The target is a Zn-ribbon-containing, possibly RNA-binding protein from Chthonomonas.

Target sequence: MQAIAPLESAPLIRQSLALVCWPRVAGEQAAKASRAEMIRNGVLFVRTRSSTWSQELALHKHKLLQKLARLLGPGVVTDIVFRAQGVDGEDPSFPEEEEPTAEELRKVVLTDEEQELLKARLASLASISNARVRQAIAHRLEMEARLYHWRLERGWKACKKCQVLHKTPYALCPLCRLEES

Starting binder: SLDELIEELGLSDEIVEDLFDYFYDFLRRKKGIDPMTRDIPEYIEILIEEIEKFLRKILEEERRYRRRR

Modelled complex:
């Protein structure tokens, strides 16, 4: 009669899913300034852009834990540790200072060429039988196309070798430049 | 397969979306793998494999934990 236990009785799986859910729990602003890196013994470790962000999020810890409990069940995540690593309280590993809002991204109009490339990429998803998986990947591909366009308009440069956008003054992105040296 | 793992774990649509976003970031930051610079069928295989590895690993840890109870 009994199959594999349901998710609500699988505490280690639910703990691991906390890493995945962090951006949804934190909200758009905080998710851009933080990153869940590890969970151990019910403690979620969150790296933040700055010590100011760590202090701000810590003030809301109780509410964040309540949101995690609603998503993953009570008692799964019991504490959150916020920390920043960086010079002068700023962590340089957090990405670009220029990021579009969700509204700005939705307003991006792709060129005909960009739209045709996106359509071709979306067509490659036809072999994926699970609609939820197809939709998740399709959404990501559309967002990436819009972000690429938006950054080009802001003066980002495409690496001559790999096409990854960068803001350095060189023709190659940092990785390709390192490989050439 | 990933489809089987999603169904077995009973993952909601929101969790599945969050899972893909998480591994997109992981591949970009940790392995330098990006859908804009890769053949899309190849990228999809890599992404799905990483997600499957993650889910299978946590399932095995859960099974080991239950045996220790």
């Amino acid at each position: 009669m009994q199959a594999i236990a349901p998710l609500e009785s699988a505490p280690l799986i639910r703990q691991s899913l906390a890493l995945v859910c962090w951006p949804r729990v934190a909200g758009e602003q905080a998710a851009k300034a933080s990153r869940a890196e590890m969970i151990r013994n019910g403690v979620l470790f969150v790296r933040t852009r700055s010590s100011t962000w760590s202090q701000e999020l810590a003030l809301h810890k109780h509410k964040l834990l309540q949101k995690l409990a609603r998503l993953l069940g009570p008692g799964v995540v019991t504490d959150i540790v916020f920390r920043a690593q960086g010079v002068d309280g700023e962590d340089p590993s957090f990405p670009e200072e220029e990021e579009p809002t969700a509204e700005e991204l939705r307003k991006v109009v792709l060129t005909d060429e960009e739209q045709e490339l996106l359509k071709a990429r979306l067509a490659s998803l036809a072999s994926i039988s699970n609609a939820r998986v197809r939709q998740a990947i399709a959404h990501r591909l559309e967002m990436e196309a819009r972000l690429y366009h938006w950054r080009l308009e802001r003066g980002w440069k495409a690496c001559k070798k790999c096409q990854v956008l960068h803001k350095t003054p060189y023709a190659l992105c940092p990785l390709c430049r390192l490989e050439e040296s | 397969s990933l489809d089987e793992l999603i169904e077995e774990l009973g993952l909601s649509d929101e969790i599945v979306e969050d899972l893909f976003d998480y591994f997109y970031d992981f591949l970009r930051r940790k392995k330098g793998i990006d859908p804009m610079t890769r053949d899309i069928p190849e990228y999809i295989e890599i992404l799905i494999e990483e997600i499957e590895k993650f889910l299978r690993k946590i399932l095995e840890e859960e099974r080991r934990y239950r045996r220790r109870r």

All structures and binding outcomes here are computed predictions, not measurements.

What is the predicted effect of Leu2Tyr+Leu9Met+Glu62Leu on the binder's affinity? It is greatly impaired, so the starting design remains the current lead. Tyr2 keeps the contact with target Val133, but Met9 only grazes target Ile13, where leucine packed. Leu62 loses the glutamate's hydrogen bonds to the backbone of target Leu12 and Ile13, which a hydrocarbon side chain cannot make. Any of the three changes could contribute.

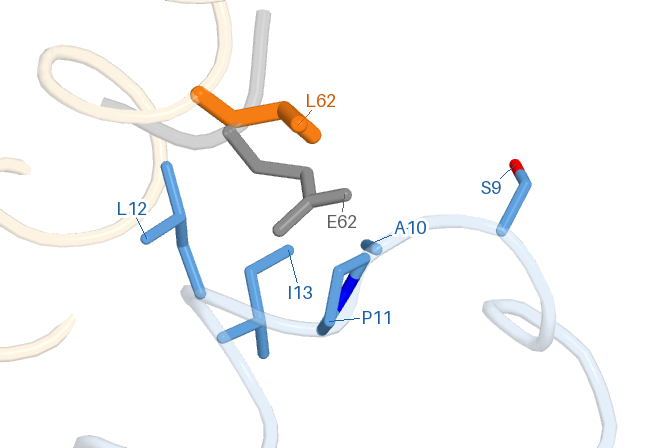
Glu62Leu beside target Ser9 to Ile13, with the old side chain gray, the new one orange and target residues blue. Only one of the repeated predictions is pictured each time, with dashes for its possible hydrogen bonds; the text goes by what most predictions agree on, which may be fewer bonds.

Is modelled binding worse or better with Arg38Tyr? Neither; it is about the same, and the change is set aside. Neither side chain at this loop position makes a lasting contact with the target, which probably explains the tolerance.

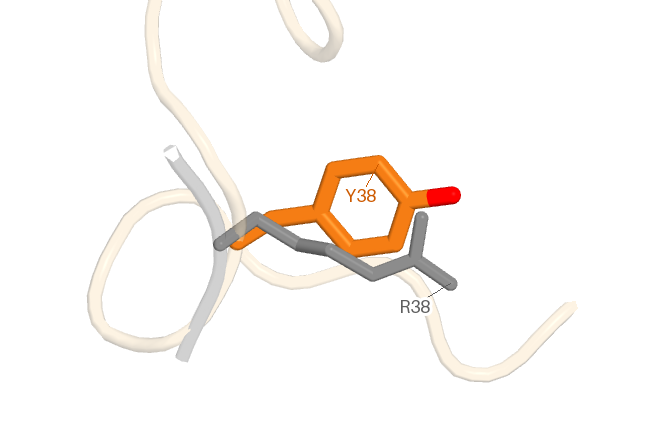
Arg38Tyr, with no target residue near enough to draw.

Is the Arg66Met candidate predicted to bind better than the current lead? No, they are on par, and the lead stays. In the binder's third helix, arginine donates a hydrogen bond to the backbone of target Ser9. Methionine merely brushes target Ala5 and Ser9, so that bond seems dispensable.

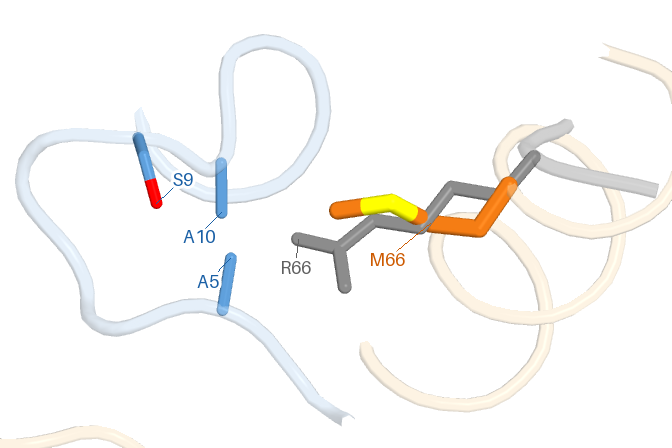
Arg66Met near target Ala5, Ser9 and Ala10.

With Tyr24Phe+Met36Phe+Arg38Tyr, is the binder predicted to become less sticky toward the target? No, stickier, and this becomes the current lead. Without its hydroxyl, residue 24 in the second helix gives up a hydrogen bond to target Glu144 and lies against target Ala136, Ile137 and Arg140. In the following loop, Phe36 covers target Glu144, Ala145 and Tyr148, with a backbone hydrogen bond to target Arg121. Tyr38 has no steady partner. Better nonpolar packing may help, but the pose shifts and this candidate cannot apportion credit.

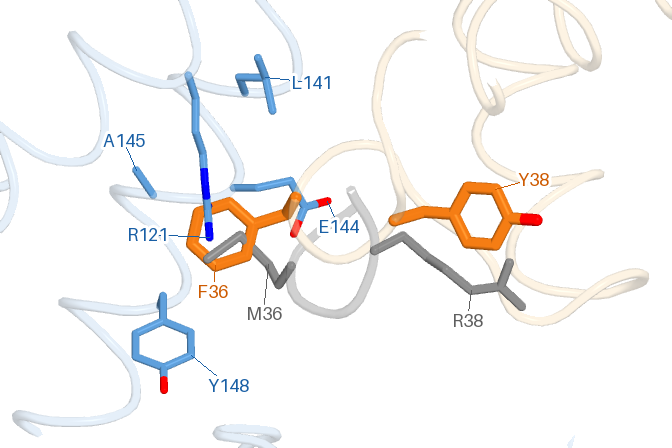
Met36Phe and Arg38Tyr, shown with target Arg121, Glu144, Ala145 and Tyr148.

Should we expect Phe20Leu+Pro35Phe+Arg69Tyr to boost binding? No, expect a decline; the lead stands. Leu20 retains target Val133 but no longer reaches target Arg132 or Ala136. Phe35 adds target Ile137 and Glu144 to proline's contacts, though it may cost the loop some rigidity. Residue 69 stays out of the interface. With the binder also repositioned, the cause is uncertain.

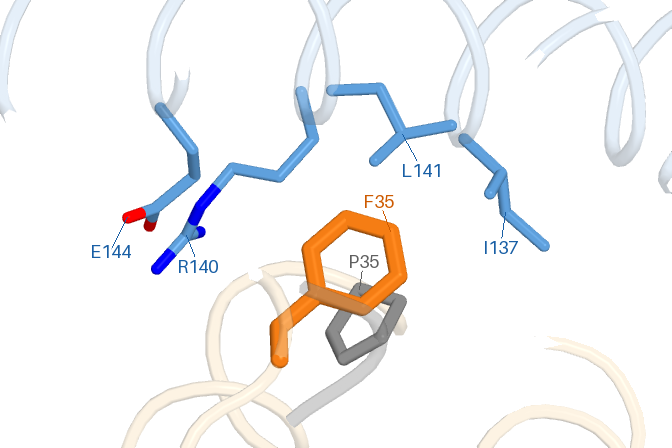
Pro35Phe among target Ile137, Arg140, Leu141 and Glu144.

How does Ile6Asn affect computed binding? It impairs it, so isoleucine stays. From the first helix, Ile6 rests against target Arg132, while polar asparagine hardly reaches it. Binder Asp3 and Phe20 also lose touch with that arginine, suggesting that the nonpolar side chain supports this local arrangement.

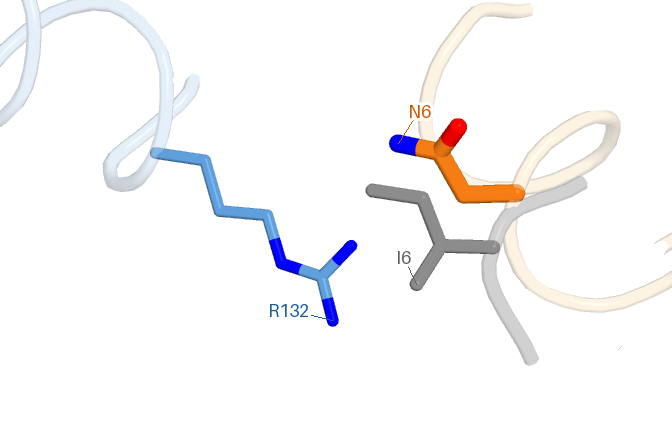
Ile6Asn next to target Arg132.

Does Phe20Leu alone make predicted binding worse or better? Worse, and it is dropped. The ring spans target Arg132, Val133 and Ala136, whereas leucine here meets only Ala136. Both side chains are hydrophobic, so the ring's breadth probably matters.

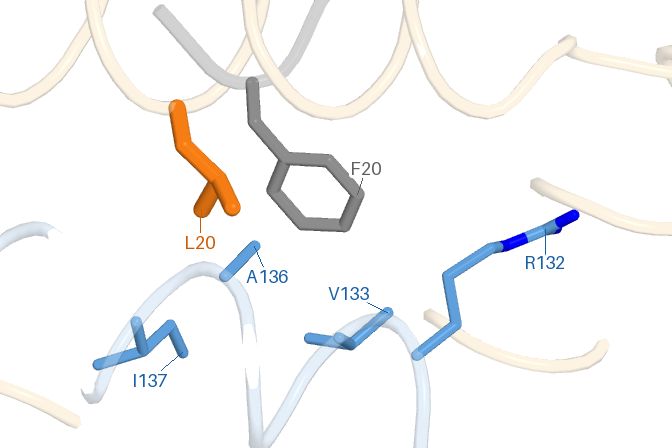
Phe20Leu facing target Arg132, Val133, Ala136 and Ile137.

Does Arg29Met give a better predicted binder than the current lead? No, a poorer one, so arginine stays. Binder Arg29 lies against target Arg35 despite their like charges. Methionine removes that repulsion but holds no contact of its own, and the pose moves. The lost packing may outweigh the electrostatic relief.

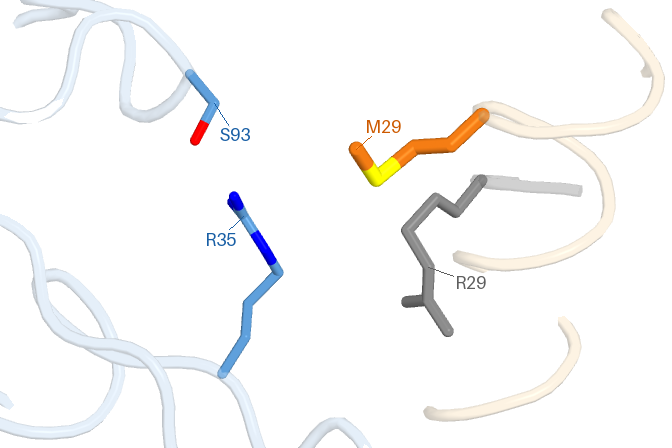
Arg29Met with target Arg35 and Ser93.

Does Leu9Tyr+Phe24Val+Tyr65Trp loosen the binder's modelled grip? Yes, greatly, and the lead is unchanged. Val24 touches only target Arg140, leaving the nonpolar Ala136 and Ile137 beside it. Tyr9 trades a backbone hydrogen bond to target Arg14 for packing against target Ile13, and Trp65 trades hydrogen bonds to target Ser9 for contact with target Pro11. Valine may be too short, but its effect is not isolated.

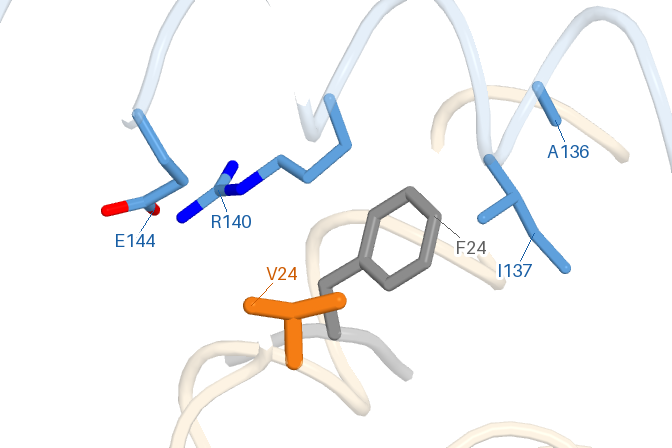
Phe24Val opposite target Ala136, Ile137, Arg140 and Glu144.

Should we expect tighter binding from Glu14Gln+Phe36Asp+Leu47Ile? No, expect it to weaken; none is kept. Neutral Gln14 loses the salt bridge to target Arg24, and Ile47 loses a faint contact with target Ile137. Asp36 gains a salt bridge to target Arg121, but abandons the ring's packing and brings negative charge near target Glu144. One new ion pair apparently cannot repay these combined costs.

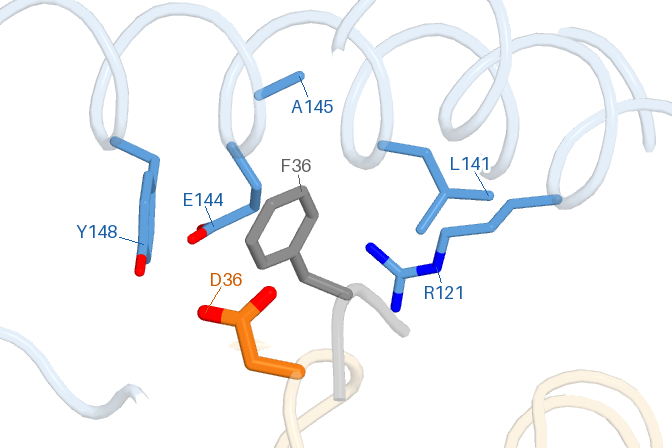
Phe36Asp amid target Arg121, Glu144, Ala145 and Tyr148.

What happens to predicted binding with Leu9Phe+Pro35Lys+Glu62His? It falls sharply, and the lead holds. Binder positions 9 and 62 both lose their polar links to target Arg14, although the new rings touch target Ile13. In a shifted pose, Lys35 reaches target Val164 and pairs with target Glu179, away from proline's seat on target Arg140 and Leu141. Either disruption could matter.

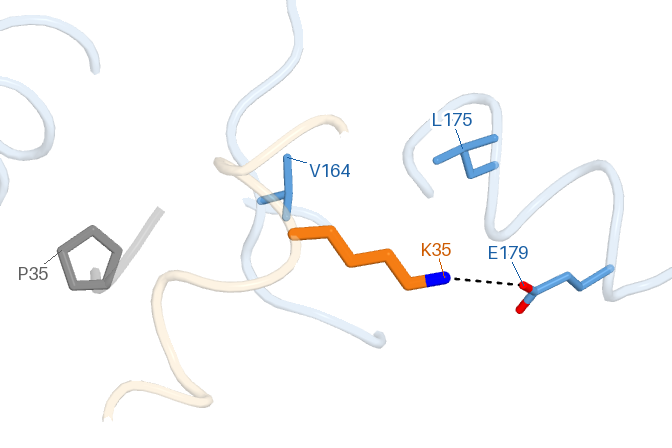
Pro35Lys near target Val164, Leu175 and Glu179, with the old binder laid onto the new pose.

Is computed binding worse or better with Ile15His+Tyr22Met+Tyr65Arg? Far worse, so these are discarded. In the lead, Ile15 skirts a nonpolar patch around target Leu17, Tyr22 covers target Leu19 and Val20, and Tyr65 hydrogen-bonds to target Ser9. The candidate cannot be placed reliably on the target, so there are no new contacts to explain the result.

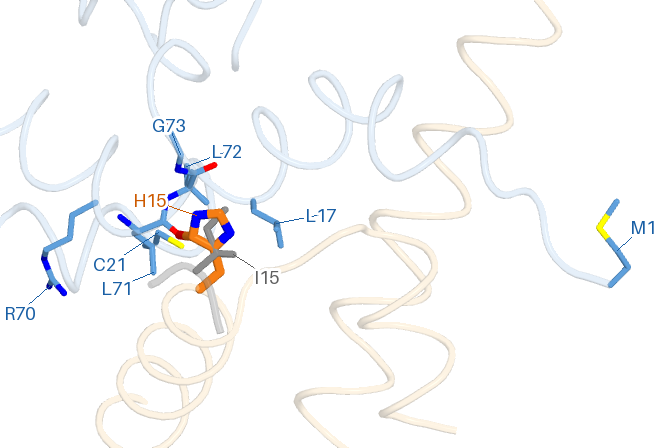
Ile15His in the vicinity of target Leu17, Cys21, Leu71 and Leu72.

Is the Phe36Met version predicted to outbind the current lead? Yes, and it takes over, carrying Phe24 and Tyr38 along. The restored methionine meets the same target residues as the ring: Arg121, Glu144, Ala145 and Tyr148. Those contacts alone do not explain the gain. Perhaps a flexible chain lets the binder settle better, since the pose shifts and binder Leu9 and Leu11 regain contact with target Ile13 and Arg132, respectively.

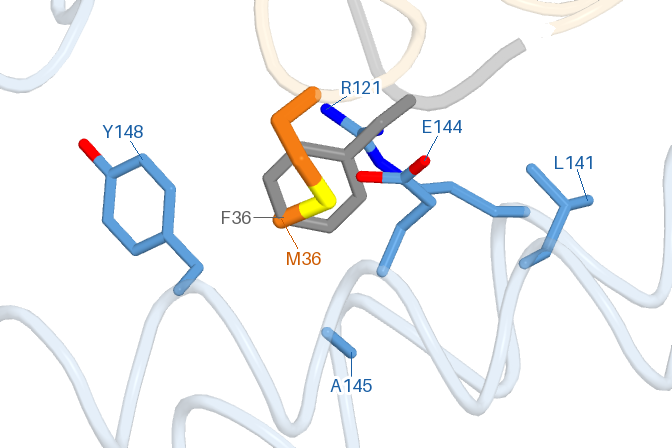
Phe36Met alongside target Arg121, Glu144, Ala145 and Tyr148.

Does Ser12Tyr make the binder less sticky in the prediction? No, about equally sticky, and serine stays. This loop residue hydrogen-bonds to target Arg132 through its backbone, which either amino acid can supply.

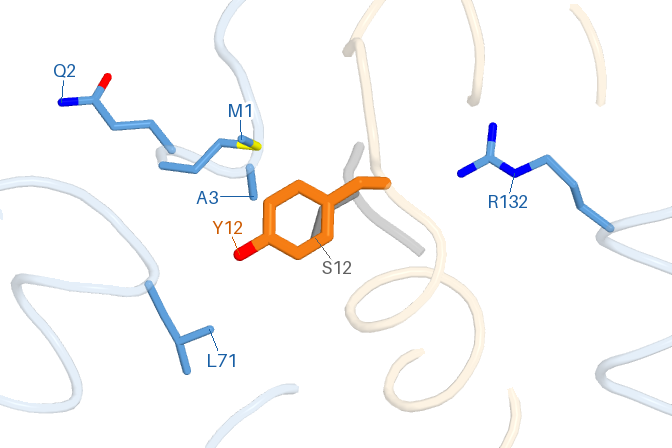
Ser12Tyr with target Met1, Gln2, Ala3, Leu71 and Arg132.

Should we expect a boost from Met36Tyr? No, expect weaker binding; methionine remains. Tyrosine keeps methionine's partners and adds target Leu117 and Leu118, yet binder Leu11 and Ser12 lose their backbone bonds to target Arg132. As with phenylalanine, a rigid ring here may compromise the fit elsewhere.

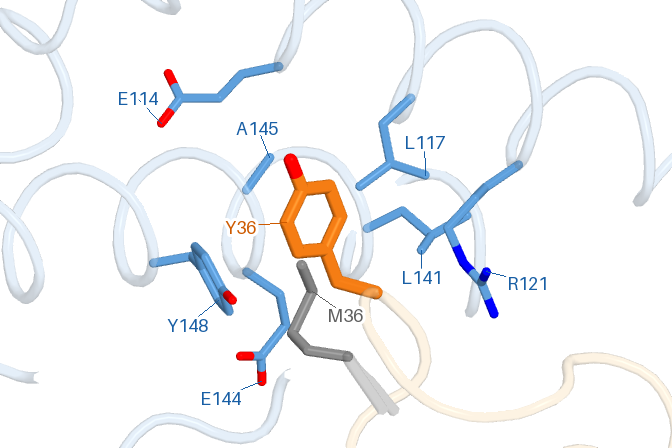
Met36Tyr near target Leu117, Arg121, Glu144, Ala145 and Tyr148.

How does modelled binding respond to Leu11Ala? It is essentially unchanged, and the lead stays. Alanine preserves the backbone hydrogen bond to target Arg132, suggesting that this loop contributes mainly through its main chain.

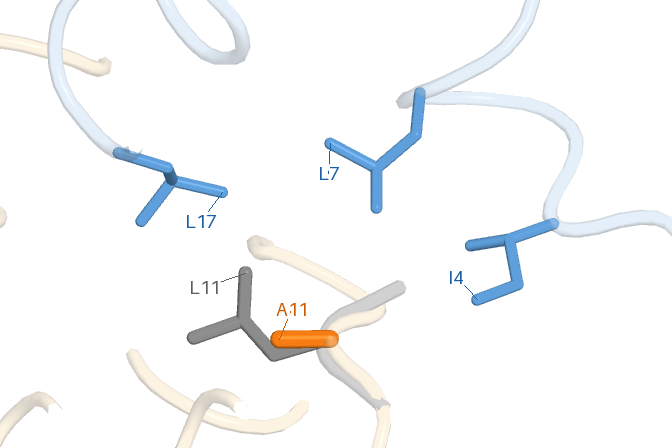
Leu11Ala beside target Ile4, Leu7 and Leu17.

Is predicted affinity lower or higher with Arg28Met? Neither, so the change is not adopted. Binder Arg28 forms a salt bridge with target Glu144 but also sits near the positive target Arg140. Methionine engages neither, and the lost attraction and repulsion may roughly cancel.

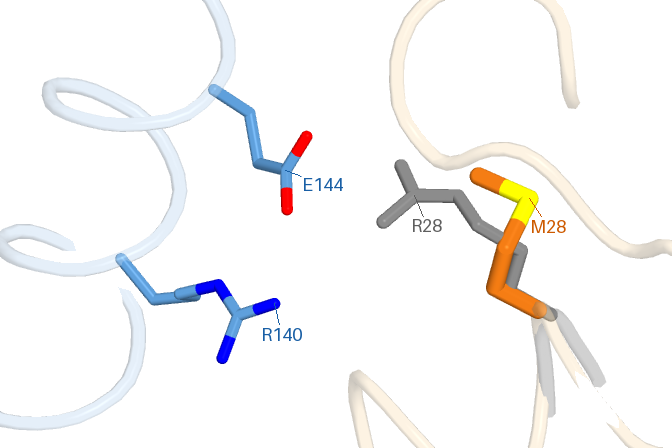
Arg28Met across from target Arg140 and Glu144.

Is Leu2Ala+Leu19Phe+Arg69Glu a better computed binder than the current lead? No, a much poorer one. Ala2 no longer reaches target Val133, and residue 69 still has no steady partner. Phe19 keeps target Val20 and adds target Leu17, while binder Phe54 loses its contact with that valine. A gap at position 2 and crowding at 19 are both plausible causes.

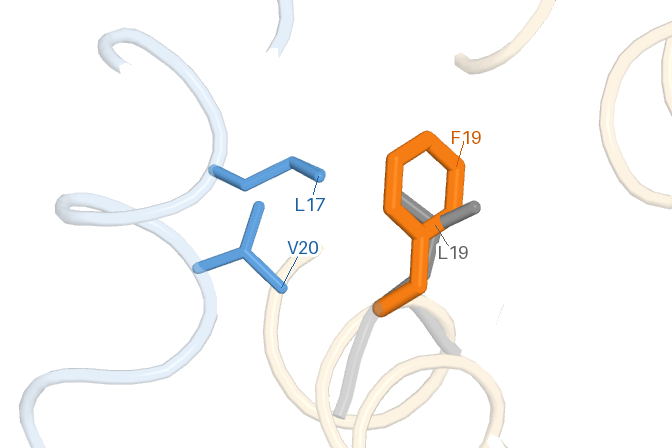
Leu19Phe against target Leu17 and Val20.

The best design overall is the starting binder with Tyr24Phe+Arg38Tyr, predicted to bind far better than the start. Because Arg38Tyr alone makes little difference, Tyr24Phe is the likelier source of the advantage, though it is never tried by itself.

Final binder: SLDELIEELGLSDEIVEDLFDYFFDFLRRKKGIDPMTYDIPEYIEILIEEIEKFLRKILEEERRYRRRR

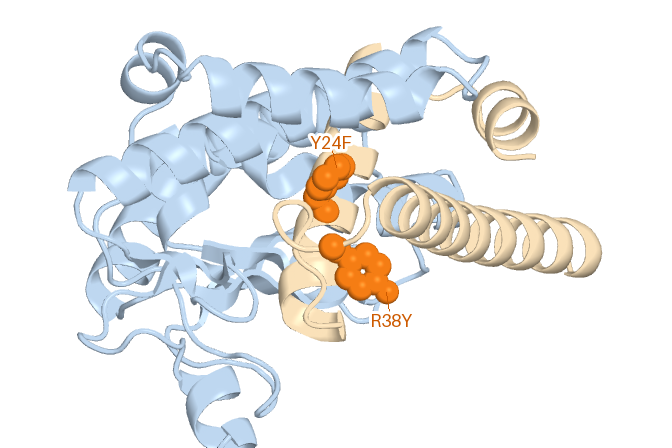
The whole final complex, with the target pale blue, the binder pale orange and side chains that differ from the start as orange spheres.

The predictions favor a binder that covers two nonpolar stretches of the target. Along the stretch from Val133 to Tyr148, they favor phenylalanine at binder positions 20 and 24, and flexible methionine rather than a ring at 36. Along the stretch from Ile13 to Val20, the best design keeps binder Leu9, Ile15, Leu19, Tyr22 and the hydrogen-bonding Glu62. Like binder Leu2 and Pro35, these are changed only in combinations, so their individual importance is uncertain. Around this packing, acidic residues of the second helix pair with target Arg24, Arg132 and Arg140. Binder positions 11, 12, 28, 38 and 66 tolerate the substitutions tried. The predictions argue against shrinking binder Phe20, making Ile6 polar, replacing Arg29 merely because it faces a like charge, and assuming that a larger side chain helps because it touches more of the target.